# Two helices on a heme oxygenase: which side chains does the surface favor?

The target is a biliverdin-producing heme oxygenase from Gammaproteobacteria. The binder, an 81-residue minibinder, covers a patch built mostly from two target helical stretches, N78 to K92 and N159 to S167, with the loop at D170 to D172 and H175 at its edge. W86 offers a broad aromatic face. Around it lie charged residues (E79, R85, K92), polar ones (N89, N159, S160, S163) and greasy L166.

Target: MTFFNELCKSTEAEQQYLLSAPIIAEALAGRITLAQYQAFLTQAFHHVKHTTPLLMRAGSRISHQHEWMRRAIIEYINEEYGHERWILNDLKATGLSPKLIEQSEPHTSTAAMVALVYHRIDDIHPASFFGMAHVLEGTSVKLATQAAGKIQAQLNLPNSAFSYLLSHGDLDQEHVAFFETLMNKVTEAAAQDAIITTAKHVYRLYGDMFRAIPSLASEQPSMNVELAS

Starting design: MDEDFELKNDVEMLLDMIEYAGRKNSDKMLAHFANILEEQHPELKEVAEELRVLIEEAKGNPEELKKVVKTIKKKIKEVLQ

Modelled complex:
């Protein structure tokens, strides 16, 4: 069994926790509200803005014997750099102020997810980052391919509100294949264990983020509520 | 301040989006970004229409899409700078 297949198999229960979040079914059916879409993008901004810093942190800690992993991190940075700005632009297109979003506090689960990954990179193994990548890429592909068009039509939103989801759709199948190939090069047991354990934690915290979206949508900033209602 | 930050980055973000879609060899992404260009920057309406035509003419050929990306990035810079 390849390590990528082991990673998928060993985290199936945690993936089910994430995918069973009620709002995911609503999103796939296109039945989410504008406020819920805005809350999702806001939480996405708060974790995506850390992608490049996390990759740089992991890259600085990769041992010289594993330069191939550091090279993969460089490629990831090239692919992911600046996507948090795309999310801010999407949010602006939905009627929200980018400034208010940047100043907002993430939900506890979003903040905890980022903090956990920093901790695991620093204190456990730098390959821990790929546990987070596994969870976020798999989930984004599902949402982008199955939900974005329905959400756009149902909420009557402009194309400008969907640049982030589009970038993670099924049109990016080469990125998924790259990740599988990369994981299958990981032979060090400590790195494999770190990736699996991090993925399990991220599945849980990301699932908690999705479960929080209905409450976050009801707590929109006053500017947001005035514009969106 | 923050409004100036977003205005300052708009051109760079548009160029990044087009470059990204080109690297993915994605007609669908390029067409979507043509719609974003026109929606966010009406002064780029003619560039967006040219992008749509060039995507169709490229017929998914990666080398032709690279030429499309190069041409459209140049035109965006000329209009917005």
């Amino acid at each position: 069994m390849t390590f990528f297949n082991e990673l998928c198999k060993s985290t199936e229960a945690e993936q089910q926790y994430l995918l069973s979040a009620p709002i995911i079914a609503e999103a796939l059916a296109g039945r989410i509200t504008l406020a819920q879409y805005q809350a999702f993008l806001t939480q996405a901004f708060h974790h995506v803005k850390h992608t490049t810093p996390l990759l740089m942190r992991a890259g600085s800690r990769i041992s010289h014997q594993h330069e191939w992993m550091r090279r993969a991190i460089i490629e990831y940075i090239n692919e992911e750099y600046g996507h948090e700005r795309w999310i801010l632009n999407d949010l602006k297109a939905t009627g929200l102020s980018p400034k208010l979003i940047e100043q907002s506090e993430p939900h506890t689960s979003t903040a905890a997810m980022v903090a956990l990954v920093y901790h695991r990179i620093d204190d456990i193994h730098p390959a821990s980052f790929f546990g987070m990548a596994h969870v976020l890429e798999g989930t984004s592909v599902k949402l982008a391919t199955q939900a974005a068009g329905k959400i756009q039509a149902q909420l009557n939103l402009p194309n400008s509100a969907f640049s982030y989801l589009l970038s993670h759709g099924d049109l990016d199948q080469e990125h998924v294949a790259f990740f599988e190939t990369l994981m299958n090069k990981v032979t060090e047991a400590a790195a494999q264990d770190a990736i699996i354990t991090t993925a399990k934690h991220v599945y849980r915290l990301y699932g908690d983020m999705f479960r929080a979206i209905p409450s976050l949508a009801s707590e929109q900033p006053s500017m947001n509520v005035e514009l969106a209602s | 301040m923050d409004e100036d930050f977003e205005l300052k980055n708009d051109v760079e973000m548009l160029l990044d989006m087009i470059e990204y879609a080109g690297r993915k060899n994605s007609d669908k992404m390029l067409a979507h970004f043509a719609n974003i260009l026109e929606e966010q920057h009406p002064e780029l309406k003619e560039v967006a229409e040219e992008l749509r035509v060039l995507i169709e003419e490229a017929k998914g050929n990666p080398e032709e899409l690279k030429k499309v990306v190069k041409t459209i990035k140049k035109k965006i810079k000329e209009v917005l700078q």

The binder's first helix sets M13, M17 and Y20 against W86, while E6, D16 and K24 form salt bridges with K92, R85 and E79. Its second helix brings M29, H32, I36 and E39 to the stretch from N159 to L171. The structures are computed models, and whether a mutation strengthens, weakens or preserves binding was also judged by computation, not measured. The template is the best design so far, at first the starting design.

## M to Y at position 17, K to Y at position 28

Were the binder to carry both mutations, how would it fare against the template? It is predicted to bind worse, so the template stays. In the template, M17 on the first helix packs on the target's W86, while K28 on the second has no steady contact. The model doesn't settle where either tyrosine sits; perhaps the bulkier ring at 17 fits less easily than flexible methionine.

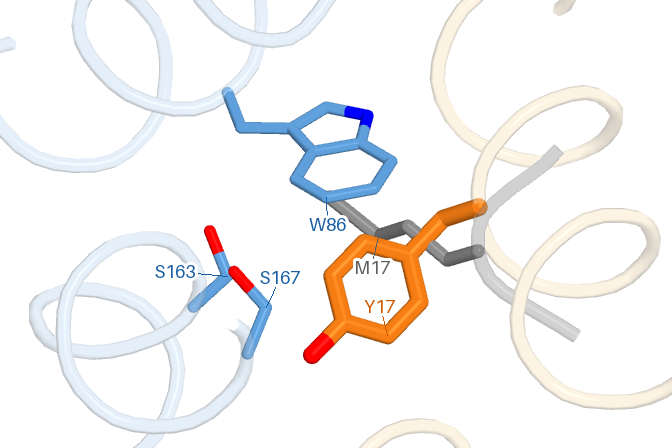
Close-up of M to Y at position 17, with the old side chain gray, the new one orange and target residues W86, S163 and S167 blue. These views use one predicted model apiece and draw its polar contacts as dashes; a bond that most other predictions lack is treated as absent in the text.

## D to Y at position 2, E to Q at position 39

Does this mutant gain or lose affinity compared with the template? It is predicted to lose a great deal, and the template is kept. D2, in the leading loop, touches the target's K99. E39, on the second helix, hydrogen-bonds to N159 and S160, through both their side chains and their backbone. Glutamine is similar in size but lacks the negative charge, which may matter here. The new contacts are unresolved, and D2Y could share the blame.

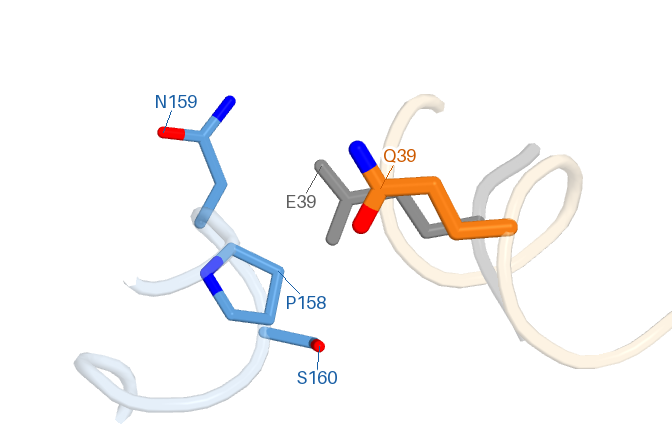
Close-up of E to Q at position 39, with target residues P158, N159 and S160.

## K to H at position 24, S to M at position 26

If the binder carried these two mutations, would its binding get stronger? No, the prediction is that it would weaken, so neither is carried forward. K24, on the first helix, makes a salt bridge with the target's E79; S26, in the loop between helices, only brushes L171. Histidine is shorter than lysine and often uncharged, so it is probably a poorer partner for E79. The model gives no clear placement for either new side chain.

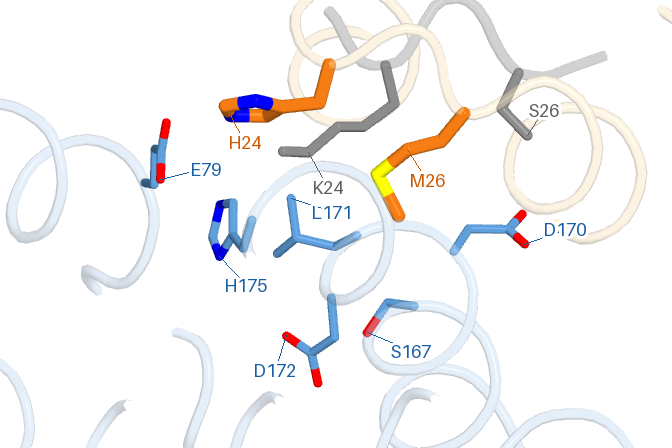
Close-up of K to H at position 24 and S to M at position 26, with target residues E79, S167, D170, L171, D172 and H175.

## H to D at position 32, I to E at position 36

Is this pair, if you don't mind my asking, bad news for the binder? Yes, very bad news by prediction, and the template is unchanged. Both positions lie on the second helix. H32 hydrogen-bonds to the backbone of the target's N159 and packs on N159 and L166; I36 packs on N159 and S160. The mutations put two negative charges where neutral side chains sat, probably a poor exchange beside L166, though the new poses are uncertain.

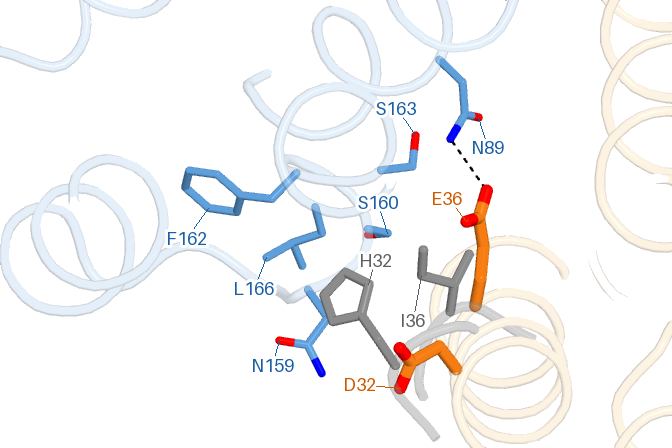
Close-up of H to D at position 32 and I to E at position 36, with target residues N89, N159, S160, F162, S163 and L166.

## M to V at position 17, I to E at position 36

If we make these mutations, do we lose affinity? Yes, a large loss is predicted, and the template stands. Valine is shorter than methionine, so it likely offers less to W86, while glutamate again replaces the greasy I36 beside N159 and S160. Both mutants with E36 fare badly, but each carries a second mutation, so E36 is a suspect, not a proven cause. Neither new side chain is placed with confidence.

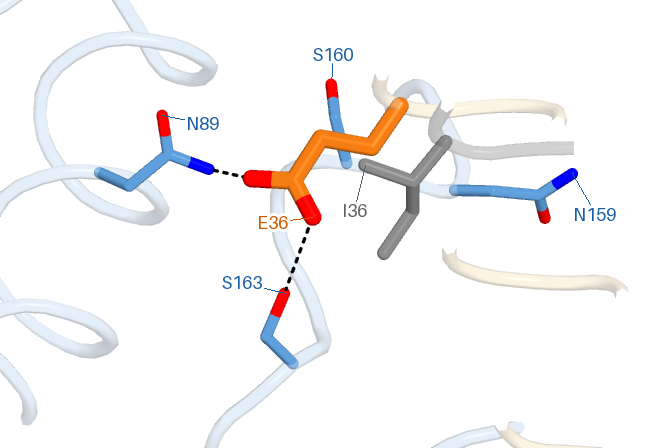
Close-up of I to E at position 36, with target residues N89, N159, S160 and S163.

## M to Q at position 17, Y to F at position 20

How would a binder with these two first-helix mutations compare with the template? It is predicted to bind better, and it becomes the new template. Q17 still packs on W86 and adds a hydrogen bond to the target's S163. F20 gives up the tyrosine's hydrogen bond to the S167 backbone but keeps its packing on H83, W86 and S167. Glutamine's polar end plausibly suits S163. Elsewhere K24 gains a hydrogen bond to H175, while D16 loses its salt bridge with R85. The pair can't be split.

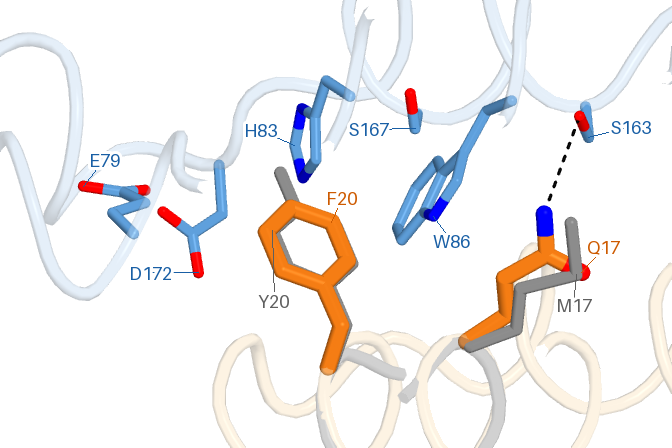
Close-up of M to Q at position 17 and Y to F at position 20, with target residues E79, H83, W86, S163, S167 and D172.

## D to E at position 10, Q to Y at position 17

Does this mutant gain or lose affinity relative to the new template? It loses much of it, according to the prediction, and is set aside. On paper E10 improves: D10 hardly reaches N89, whereas E10 forms a salt bridge with the target's K92. Y17 packs on W86 and S163 but drops the hydrogen bond to S163, and K24 loses its bond to H175. These mixed changes don't explain so large a fall.

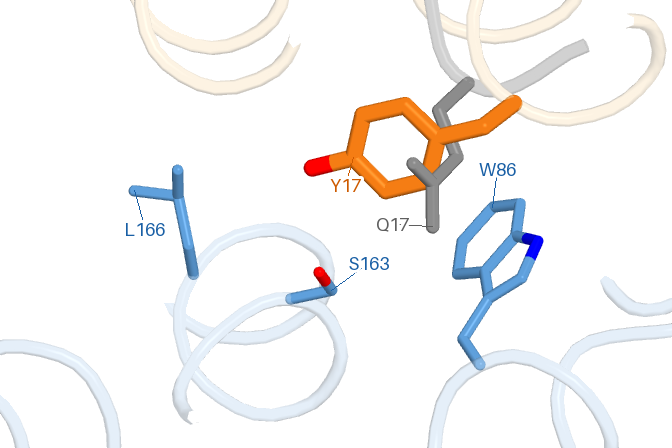
Close-up of Q to Y at position 17, with target residues W86, S163 and L166.

## Q to S at position 17, M to N at position 29

Would binding get stronger with these mutations? No, it is expected to weaken greatly, so the template remains. Q17 packs on W86 and hydrogen-bonds to S163; M29, at the start of the second helix, packs on S167 and D170. Serine is much smaller than glutamine and probably cannot cover W86 as well. The model leaves both new side chains unsettled, and asparagine at 29 may contribute too.

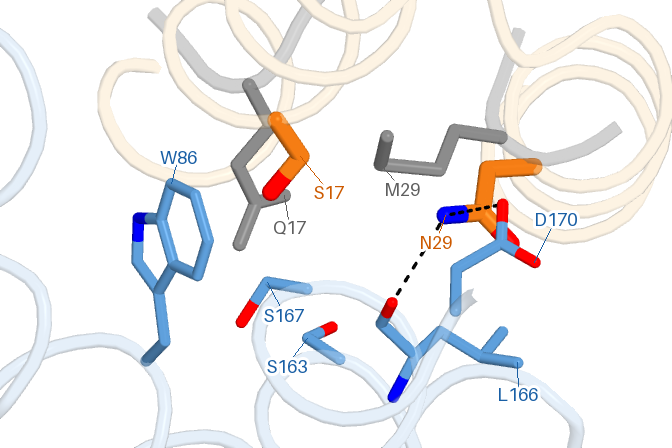
Close-up of Q to S at position 17 and M to N at position 29, with target residues W86, S163, L166, S167 and D170.

## L to W at position 7, F to N at position 20

May I ask whether this pair is bad news for binding? It is, by prediction, and the template holds. Position 7 has no steady target contact before or after. At position 20, the phenylalanine packed on H83, W86 and S167, while asparagine only grazes N78, E79, Y81 and W86. Losing an aromatic ring beside W86 is the likely cost. M13 also comes away from W86.

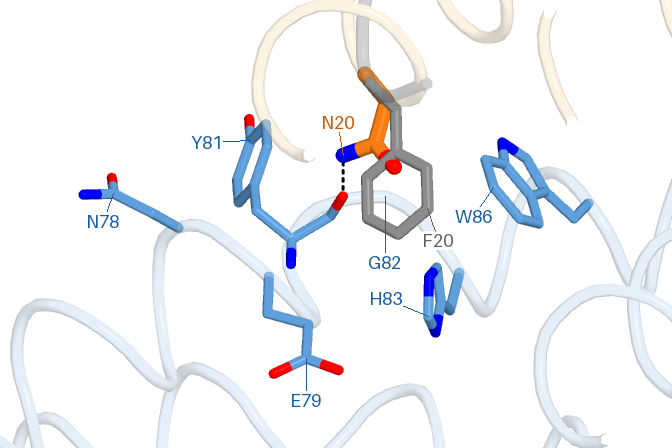
Close-up of F to N at position 20, the old binder laid onto the new pose, with target residues N78, E79, Y81, G82, H83 and W86.

## Q to I at position 17, M to L at position 29

Do we lose affinity with these two? Yes, a large drop is predicted, and the template is retained. Isoleucine cannot make the hydrogen bond that Q17 makes to S163, a plausible reason for the fall. At 29, leucine replaces methionine beside S167 and D170, a mild swap between greasy side chains. Neither new pose is clear, so the blame can't be divided.

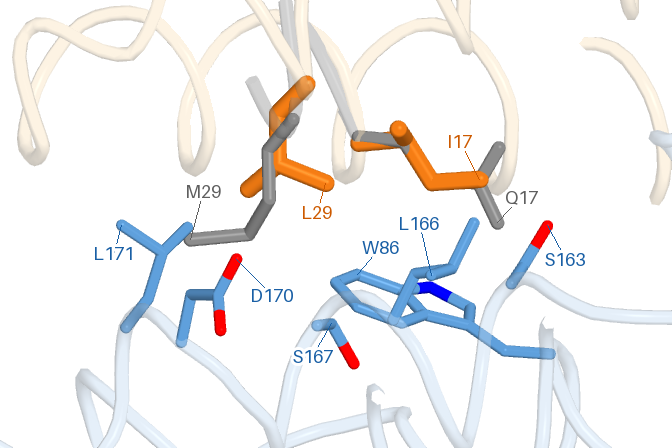
Close-up of Q to I at position 17 and M to L at position 29, with target residues W86, S163, L166, S167, D170 and L171.

## K to M at position 8, K to E at position 28

How would this mutant fare against the template? Probably worse, the computation says, so both lysines stay. Position 8 has no steady target contact with either residue. K28, on the second helix, packs on the target's D170; E28 brings a negative charge close to that negative residue. Repulsion between like charges is the likely reason.

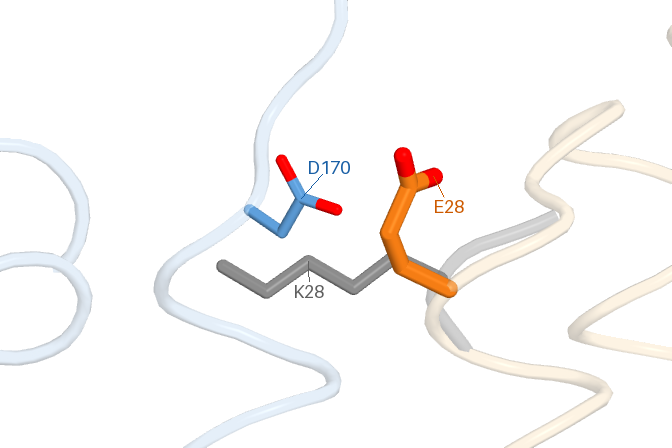
Close-up of K to E at position 28, with target residue D170.

## M to I at position 29, F to M at position 33

Is affinity gained or lost here? Lost, by prediction, and the template carries on. I29 keeps the contacts of M29, with S167 and D170. F33, one turn further along the second helix, packs on S163, whereas M33 scarcely meets it. The weaker contact at 33 may be the cause, though the shape of isoleucine could also count.

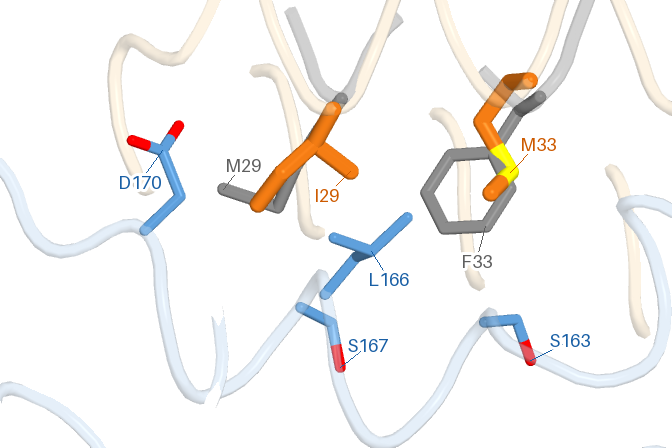
Close-up of M to I at position 29 and F to M at position 33, with target residues S163, L166, S167 and D170.

## M to L at position 29, I to V at position 36

Would these two mutations make binding stronger? Yes, the prediction is a stronger binder, and both join the template. L29 now packs on L166 and S167, a greasy match to L166 that may help. V36 is smaller than isoleucine and touches N159, S160 and S163 only lightly. Nearby, H32 hydrogen-bonds to S163 instead of the N159 backbone, and K24 loses its bond to H175. Which mutation matters more is unknown.

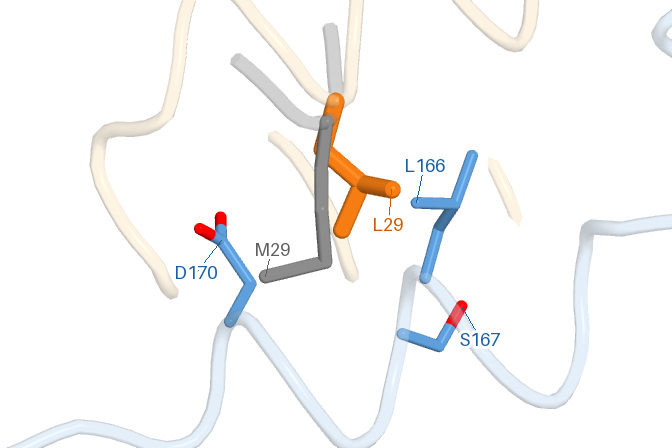
Close-up of M to L at position 29, with target residues L166, S167 and D170.

## F to Y at position 20, E to M at position 39

Might this pair be bad news? Yes, seriously so by prediction, and the template is untouched. Y20 keeps the packing on H83, W86 and S167 and regains the hydrogen bond to the S167 backbone. M39, however, packs on P158 and loses every hydrogen bond E39 made to N159 and S160. Methionine cannot replace those polar contacts, which probably outweighs the gain at 20.

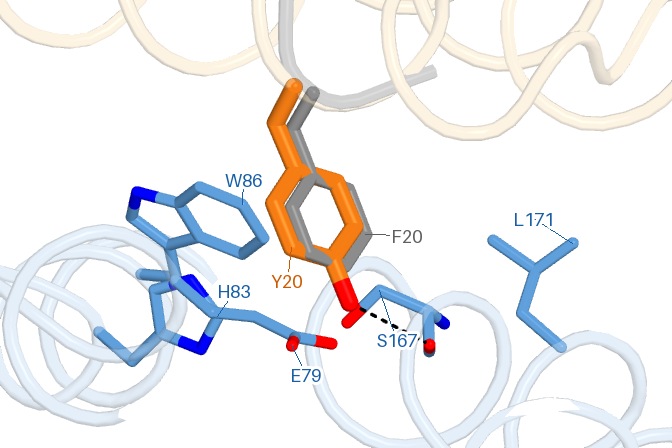
Close-up of F to Y at position 20, with target residues E79, H83, W86, S167 and L171.

## F to E at position 5, Q to K at position 40

If we make these mutations, does affinity fall? No, it is predicted to rise, and both enter the template. Position 5, on the first helix, has no steady target contact before or after. K40, on the second, keeps what Q40 had: a hydrogen bond to N89 and packing on S160. K24 regains its hydrogen bond to H175, and V36 packs on N159 again. These small shifts don't clearly explain the gain.

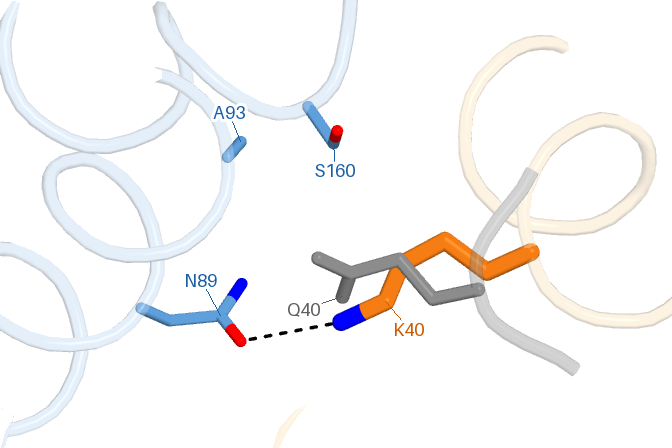
Close-up of Q to K at position 40, with target residues N89, A93 and S160.

## H to I at position 32, E to D at position 39

How would a binder with these mutations compare with the template? Far worse, by prediction, and neither is kept. I32 still packs on L166 but loses H32's hydrogen bond to S163. D39 keeps hydrogen bonds to N159 but loses those to S160 and the packing on P158. Aspartate has the same charge as glutamate on a shorter side chain, so reduced reach is a likely factor.

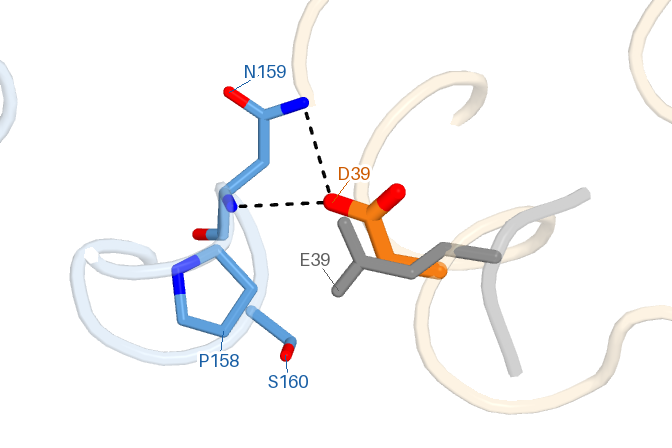
Close-up of E to D at position 39, with target residues P158, N159 and S160.

## E to Q at position 6, L to S at position 29

Does this mutant gain or lose affinity? It is expected to lose some, leaving the template as it was. E6, on the first helix, has a salt bridge with the target's K92; uncharged Q6 barely meets that lysine. S29 swaps packing on L166 and S167 for a hydrogen bond to the L166 backbone. Losing the charge pair and the greasy contact together plausibly accounts for the result.

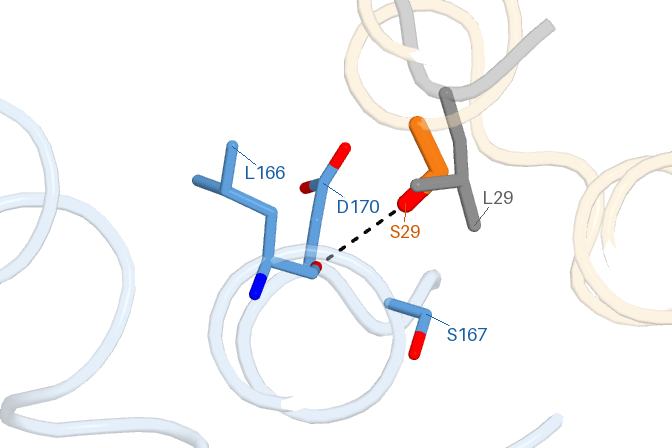
Close-up of L to S at position 29, with target residues L166, S167 and D170.

## The design that results

The overall best is the template after the mutations at positions 5 and 40. It differs from the start by F5E, M17Q, Y20F, M29L, I36V and Q40K, and is predicted to bind far better.

Final design: MDEDEELKNDVEMLLDQIEFAGRKNSDKLLAHFANVLEEKHPELKEVAEELRVLIEEAKGNPEELKKVVKTIKKKIKEVLQ

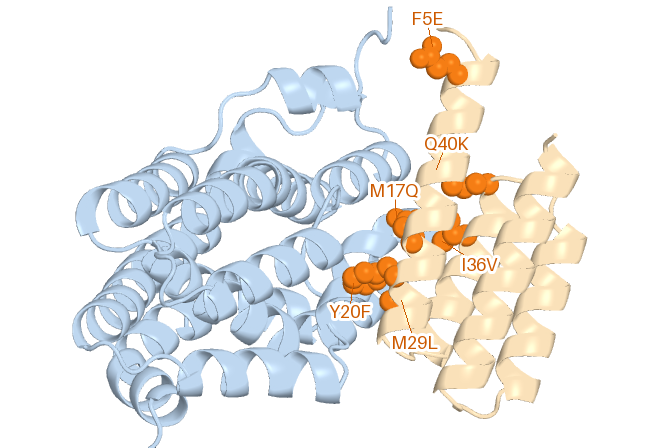
The whole final complex, target pale blue and binder pale orange, with the side chains that differ from the start as orange spheres.

## What this target wants from a binder

On the first helix, the predictions favor an aromatic residue at 20 against H83 and W86; asparagine there came with a loss. Position 17 favors glutamine: tyrosine, valine, serine and isoleucine all appeared in weaker mutants, though always with a partner mutation. The final model keeps Q17 on W86, while H32 holds the hydrogen bond to S163. Positive K24 suits E79, and negative E6 suits K92.

On the second helix, E39 looks most demanding. It needs both charge and length to serve N159 and S160, since glutamine, methionine and aspartate all came with large predicted losses. H32 gives polar contact as well as packing, and neither aspartate nor isoleucine matched it in the pairs tried. Position 29 favors leucine facing L166, but only in the right company, because leucine also appeared in a failing pair. Position 36 favors a small greasy residue over glutamate, and position 40 accepts lysine.

What to avoid, as far as paired mutations can show, is negative charge near D170, acids at 32 or 36, and short or purely greasy replacements where a side chain must reach a polar partner. A new salt bridge is no guarantee either: E10 gained one with K92 in a mutant predicted to be far weaker.